Mutations in a minibinder against an Oscillibacter DUF3848 protein

A tryptophan on a helix of the target, the DUF3848 domain-containing protein from Oscillibacter, stood out at the site, ringed by side chains of a 94-residue minibinder. Every structure and binding outcome described here was predicted by computation, and none was measured.

Target sequence: MAWTAVHEKLLEKVNQEMDVYARSMWDLPGHAVFGKADEIAAMGFCCNQLVGHLHDYSMKSVELLLQYEKPLETVCCHWMAEQGVDLEAEFDHVFREWGYEEPESGMDVPGMS

Starting binder: SEKREIRRFIAEHQLSRVEDLAKEIKERFPTDEDKSEKLKGLIPFIGFEGLKEFIEDNDEAKDLFEAMLEALREGDIEKFLELAEKLREVIRES

A model of the two together, with the target as the first chain:
């Protein structure tokens, strides 16, 4: 996969977006920053994934991302939406799989996490 | 190689970004305590993956990166900037 000028542009745009986000925390009290912990973690994860894999992305994919005003936030929102997990359903699934569905092949003590 | 040149470019860019943020902290916040607090706060905002890929190819870079992370955790802004400059030289030479 060839690295082009658009890849450099996306790297710069994603980093600038993250820098603006980081600076916005400097004016907040500590409790407000803690209130954003999930958001910060998601943004950090998406930033690392984009930067770490950017050299593997096609020019077409990079150009698509560059069309967004805030490509990092856009990717993060889509990633979170696709992980859009019904926590109750996931808990039920894990519990049933562990304690209900596999009594002879699975766990002796249901309910452990 | 072409892939190595790309990884060097990404690593230098990420390092320069963090250096610039640290220099801005040094200029904006008057006390060592404030500087230390803000520097530690940068940890979740640094795109270390690109830099990490490059340092895995170079033992000297790995040692400098680890020392740089320790300076970050300690909130030692002068040590952080000194180590970042040294790491940049190693990246450029590799």

That tryptophan, W26, lay against binder L21, E24, I25, R28, F29 and K38. The binder's first helix stretched from target W3 to W26, its second reached target I40, and its third lay by target N48. Each candidate was made by mutating the reference, the best binder so far, beginning with the starting design.

1. I6D replaced a first-helix isoleucine that rested against target W3. Computed binding went down sharply, and no reliable complex was predicted. A carboxylate probably made a poor partner for the largely nonpolar indole ring.

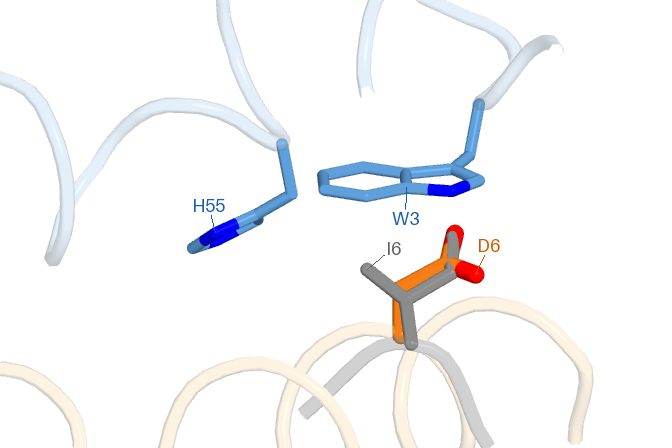
I6D beside target W3 and H55, with the old side chain gray, the new one orange and target residues blue. Throughout, dashed lines are the polar contacts of just the one model drawn; the description keeps to bonds found in a majority of the models.

2. G47A added a methyl group in the loop before the third helix, where glycine had only grazed target N48. The candidate ranked better and became the reference. Alanine settled against target C47 and N48, probably filling a small gap and perhaps stiffening the loop.

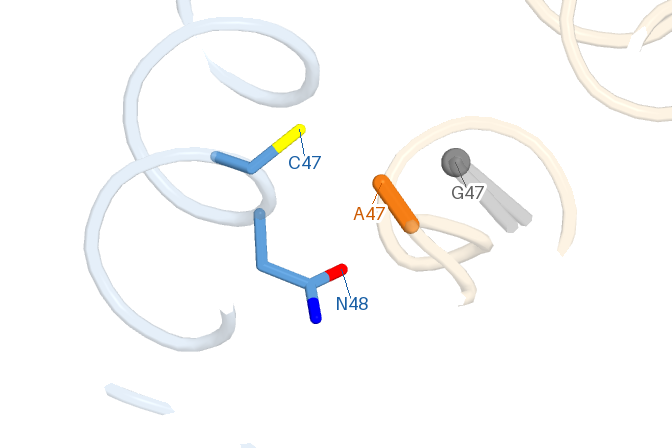
G47A with target C47 and N48.

3. I10V and E24S shortened two first-helix side chains. I10 had touched target W3, while E24 had lain against target W26 and formed a salt bridge with R23. Predicted affinity was lower. Valine still reached W3 and serine still reached W26, but the bridge became a hydrogen bond, and binder R17 lost target M18. Weaker charge pairing may have contributed, although neither mutation was tested alone.

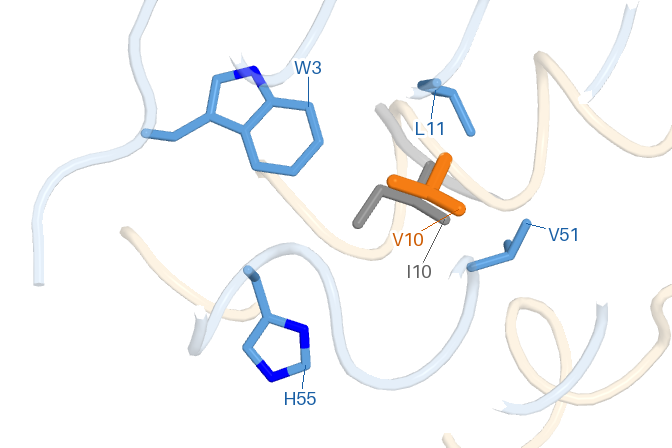
I10V with target W3, L11, V51 and H55.

4. R7K in the first helix and E53Q in the third changed residues that had scarcely reached target H55 and G52, respectively. The pair was predicted to improve binding and was carried forward. K7 now lay against H55 and Q53 against G52, and binder I6 also gained contact with H55. A closer fit at this end of the site was the likely benefit, though it could not be assigned to either mutation.

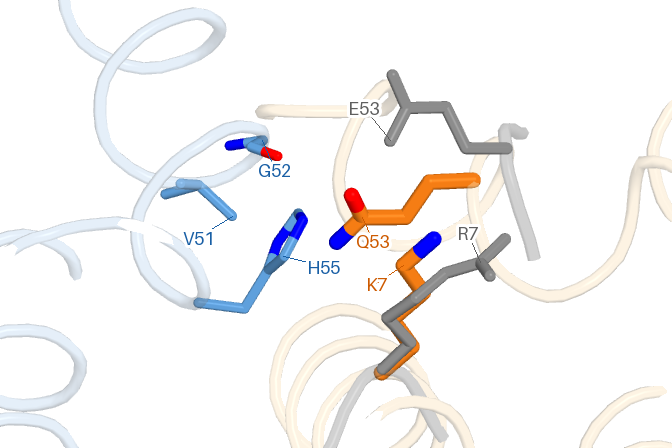
E53Q and R7K with target V51, G52 and H55.

5. K7E reversed the charge beside target H55, and F48I changed a third-helix residue with a backbone hydrogen bond to target N48. This candidate ranked worse. Isoleucine kept that bond, but E7 made no lasting contact. Binder K3 lost its salt bridge to target D56, while binder I6 and E24 lost packing against target H55 and R23, respectively. Added negative charge near D56 may have loosened the first helix.

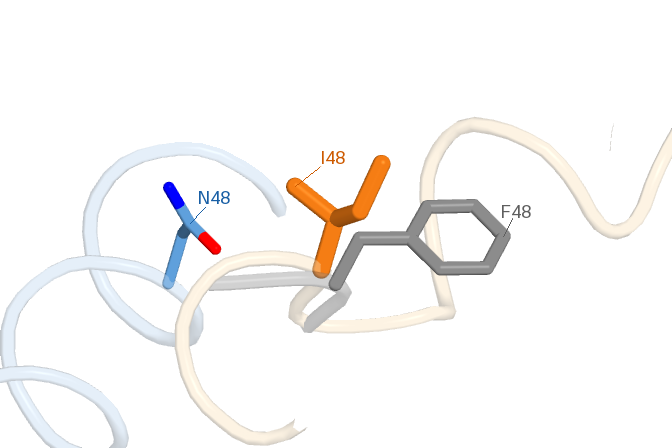
F48I beside target N48.

6. I10L altered a contact with target W3, and F45D replaced the second-helix phenylalanine seated among target M18, Y21, A22, M25 and I40. Predicted affinity was far lower, and the binder could not be placed with confidence. Exchanging an aromatic ring for a charge in that hydrophobic pocket seemed the likelier cause.

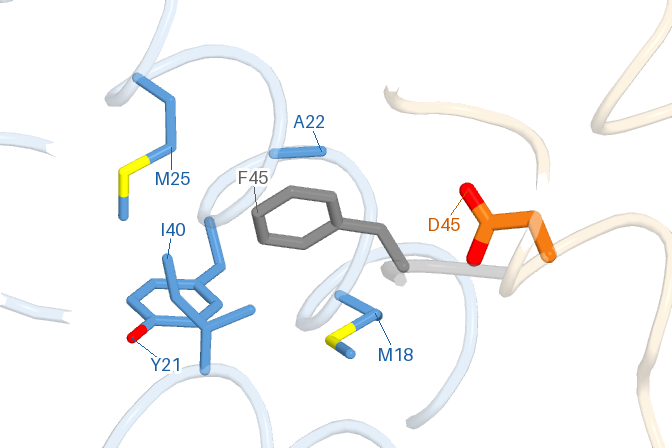
F45D, overlaid on the earlier pose, with target M18, Y21, A22, M25 and I40.

7. I10R, beside target W3, was combined with R17K, where the first-helix arginine had lain along target N15 and M18 and paired with D19. Computed binding fell steeply, leaving no dependable pose. The charge at position 10 may have been hard to accommodate, or lysine may have failed to reproduce arginine's salt-bridge geometry.

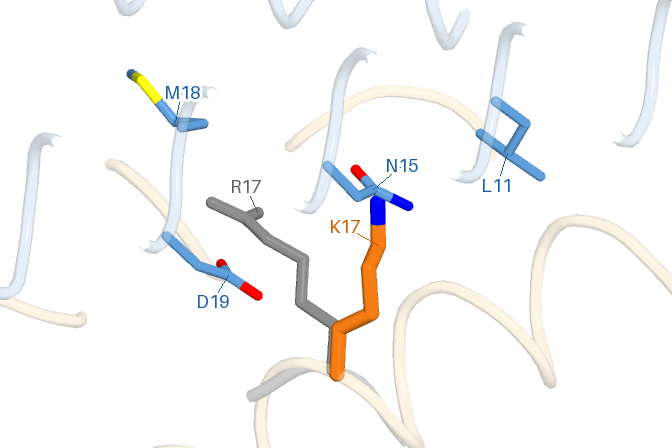
R17K, overlaid on the earlier pose, with target L11, N15, M18 and D19.

8. R17Y and E24Y put tyrosines in place of the salt-bridge partners of target D19 and R23. The candidate ranked far worse, and its bound arrangement was uncertain. Neutral rings cannot form either ion pair, which plausibly left the first helix poorly anchored.

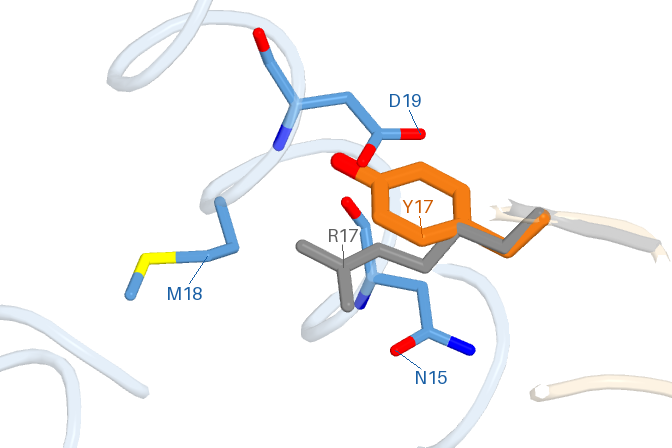
R17Y, overlaid on the earlier pose, with target N15, M18 and D19.

9. K7N shortened the residue against target H55, and E24M replaced the glutamate beside target R23 and W26. Together they were predicted to impair binding severely, and no credible complex emerged. Loss of the charge facing R23, reduced reach toward H55, or both could have been responsible.

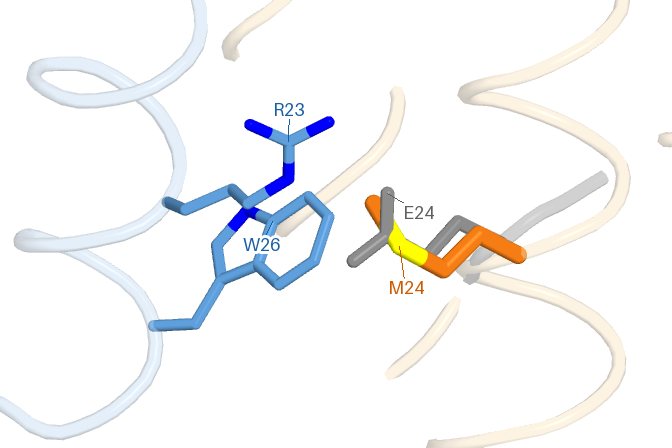
E24M, overlaid on the earlier pose, with target R23 and W26.

10. L21F enlarged a first-helix leucine lying among target D19, R23 and W26, while E49M replaced a third-helix glutamate touching target N48 and G52. Computed binding went down greatly. F21 traded D19 for target A22, and M49 only brushed target C47, N48 and V51. Although hydrogen bonds appeared elsewhere, binder I6 lost target H55, and binder F9 lost target E8 and L11. These distant changes suggested that the binder had shifted into a poorer fit.

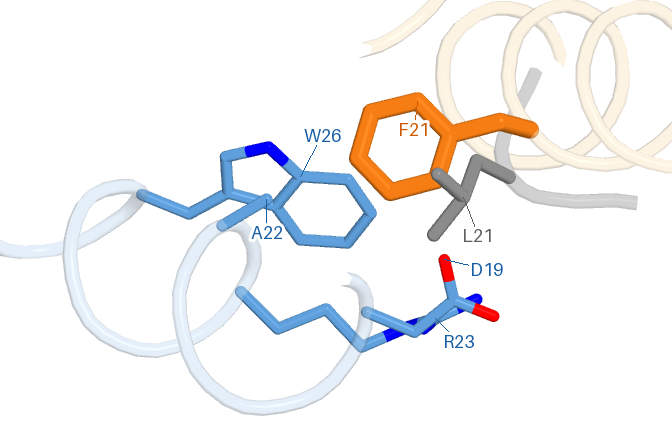
L21F with target D19, A22, R23 and W26.

11. A47L enlarged the loop alanine against target C47, N48 and V51, and Q53A trimmed the glutamine against target G52. Predicted affinity was much lower. Leucine met target M18 instead, A53 had no stable partner, and binder F48 lost its backbone hydrogen bond to N48. Leucine was possibly too large for the space alanine had filled, though the lost glutamine contact may also have mattered.

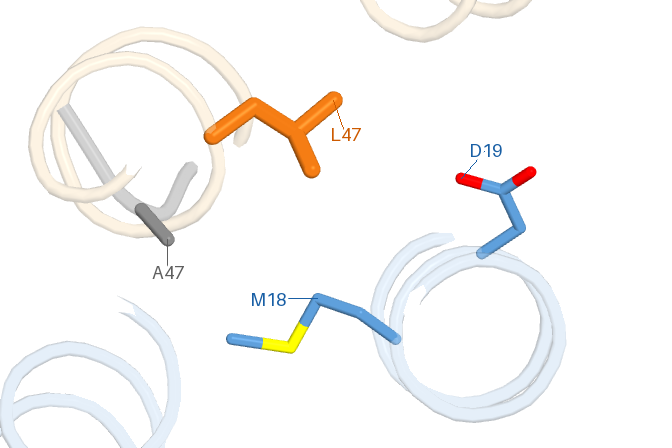
A47L with target M18 and D19, the old binder overlaid on the new pose.

12. I10E introduced an acid beside target W3, and R28K replaced the first-helix arginine that lay on target W26 and paired with D27. The candidate ranked much worse and had no trustworthy pose. Either a charge against W3 or the loss of arginine's flat guanidinium group near W26 could have explained this.

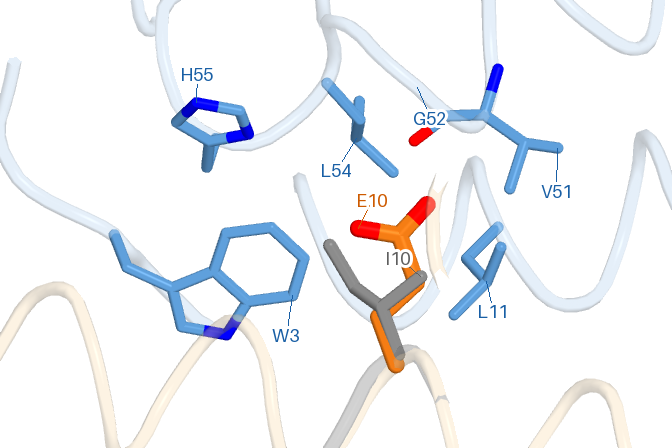
I10E, overlaid on the earlier pose, with target W3, L11, V51, G52, L54 and H55.

13. R28Q, on its own, changed that same partner of target W26 and D27. It was predicted to impair binding strongly. Glutamine still touched W26, but the salt bridge was gone, and binder E49 lost target G52. Contact with the tryptophan was apparently insufficient here without a positive charge for D27.

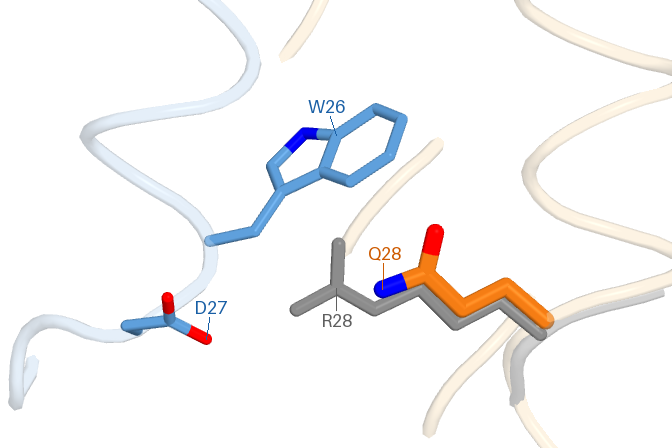
R28Q with target W26 and D27.

14. F9N replaced a first-helix ring lying against target W3, E8 and L11, and A47D changed the alanine against target C47, N48 and V51. Computed binding went down. N9 held only a hydrogen bond to E8, and D47 no longer touched C47. Binder K3 and K7 lost target H55, and binder F48 lost its bond to N48. The polar replacements probably failed to compensate for the nonpolar packing they removed.

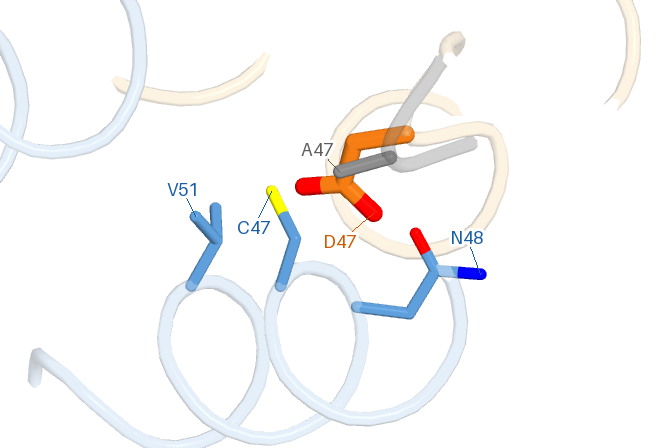
A47D with target C47, N48 and V51.

15. F9H placed a more polar ring by target W3, E8 and L11, while R28N put a short amide by target W26 and D27. Predicted affinity was far lower, with no well-defined complex. Removing the charge at position 28 may have sufficed, as with R28Q, so the effect of histidine remained unknown.

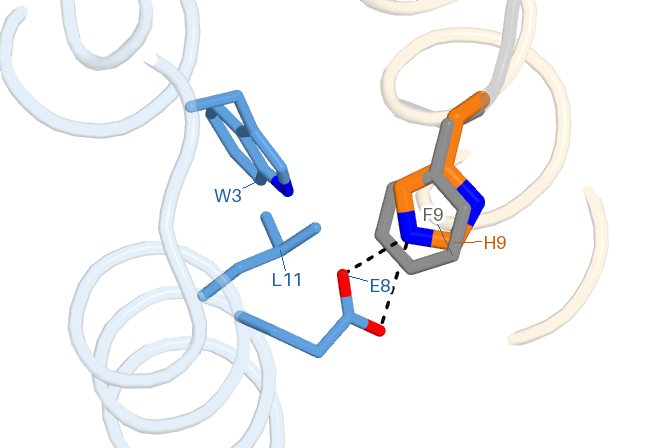
F9H with target W3, E8 and L11.

16. L21R changed the leucine among target D19, R23 and W26, and F45Y added a hydroxyl to the ring in the pocket around target M25 and I40. The candidate ranked far below the reference and could not be positioned reliably. Repulsion from R23 and burial of the hydroxyl were both plausible causes.

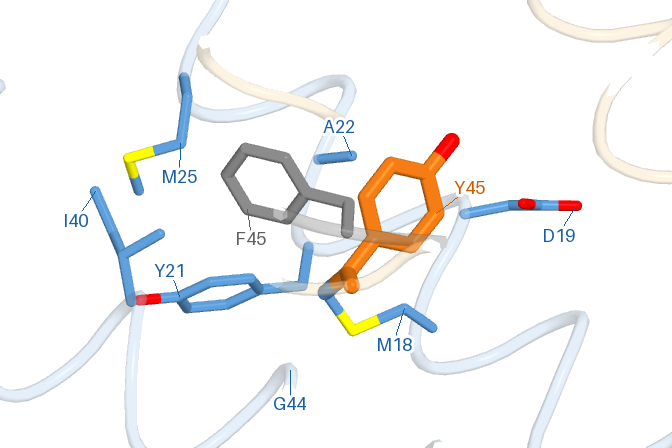
F45Y, overlaid on the earlier pose, with target M18, D19, Y21, A22, M25, I40 and G44.

17. H13K replaced a first-helix histidine touching target L11, and F54G removed a third-helix ring that had no persistent target contact. Computed binding went up, making this the new reference. K13 still touched L11, and G54 stayed out of contact. Binder Q53 gained a hydrogen bond to the backbone of target G52, whereas binder F9 lost L11 and binder A47 lost target N48. These mixed changes did not clearly explain the gain.

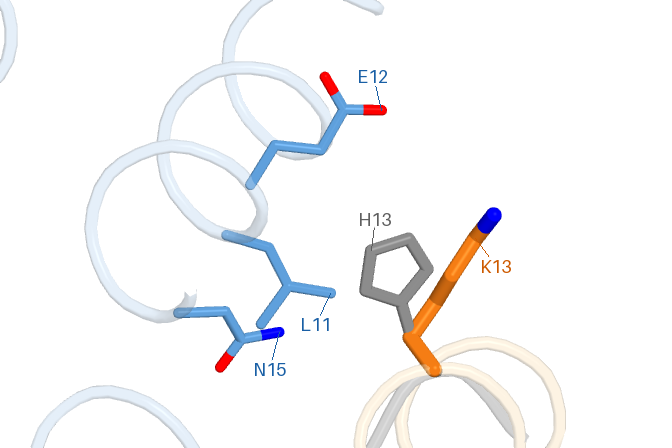
H13K with target L11, E12 and N15.

18. E24V replaced the glutamate beside target R23 and W26, and F45V replaced the ring among target M18, Y21, A22, M25 and I40. The mutations were predicted to impair binding greatly. V24 retained only W26, and binder L21 also lost R23. V45 left the pocket, touching target G44 and making a backbone hydrogen bond to target N48. The vacated pocket and broken salt bridge were both likely costs.

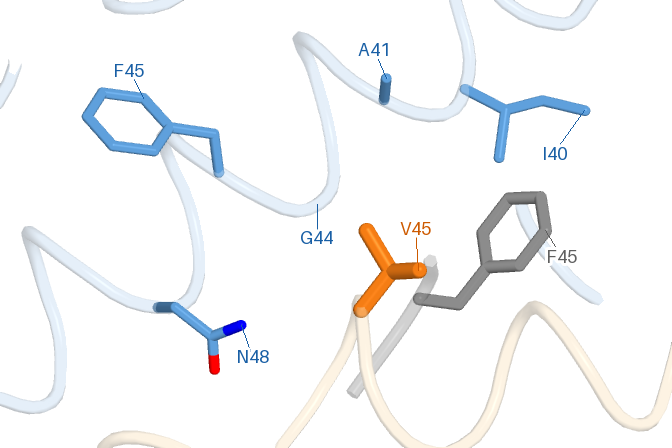
F45V with the target's I40, A41, G44, F45 and N48, the old binder overlaid on the new pose.

19. F48T changed the residue held to target N48 by a backbone hydrogen bond. Predicted affinity was essentially unchanged, and the reference was retained. Threonine preserved the bond, and binder A47 regained contact with N48. As the bond had also survived F48I, it appeared to depend little on the side chain.

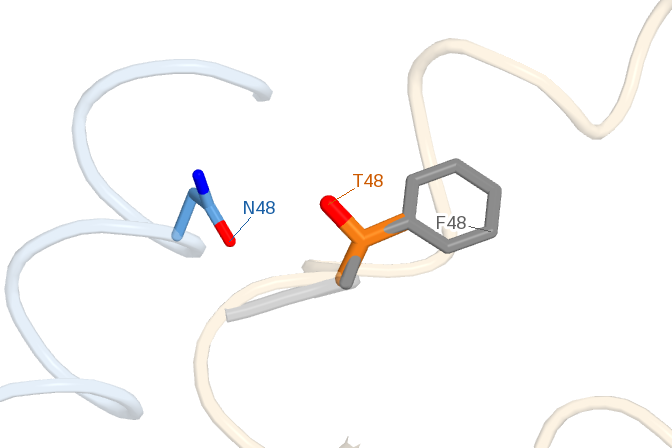
F48T beside target N48.

The best design overall was candidate 17, which carried R7K, H13K, G47A, E53Q and F54G. It ranked far better than the starting binder, and its interface was predicted with confidence.

Final binder: SEKREIKRFIAEKQLSRVEDLAKEIKERFPTDEDKSEKLKGLIPFIAFEGLKQGIEDNDEAKDLFEAMLEALREGDIEKFLELAEKLREVIRES

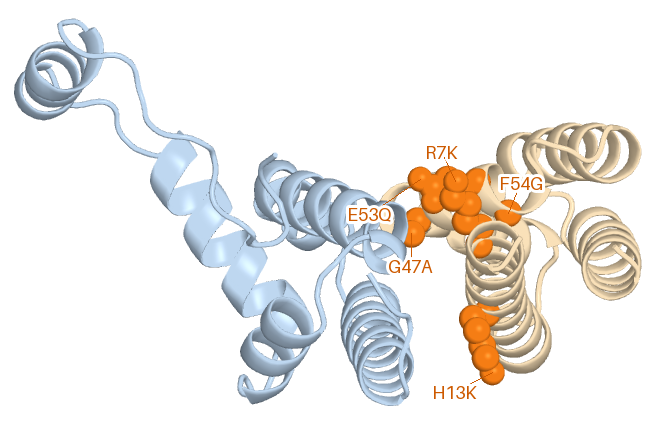
The final complex, with the target pale blue, the binder pale orange and side chains that differ from the start as orange spheres.

Against this target, the predictions favored nonpolar anchors accompanied by matched charges. Binder I6, F9 and I10 covered target W3, binder L21, I25 and F29 lay against target W26, and binder F45 filled the pocket formed by target M18, Y21, A22, M25 and I40. Binder K3, R17, E24 and R28 paired with target D56, D19, R23 and D27, respectively. A small alanine suited binder position 47, while binder K7 and Q53 engaged the target around G52 and H55. Position 48 contributed a backbone hydrogen bond and tolerated threonine.

The clearest preferences, each supported by a single mutation, were for isoleucine over an acid at binder position 6, arginine over a neutral amide at 28 and alanine over glycine at 47. With less certainty, because the mutations came in pairs, the predictions favored keeping phenylalanine at 9 and 45 and leucine at 21, and avoiding charge at 10, an acid at 7, bulk or charge at 47, and loss of the salt bridges at 17 and 24.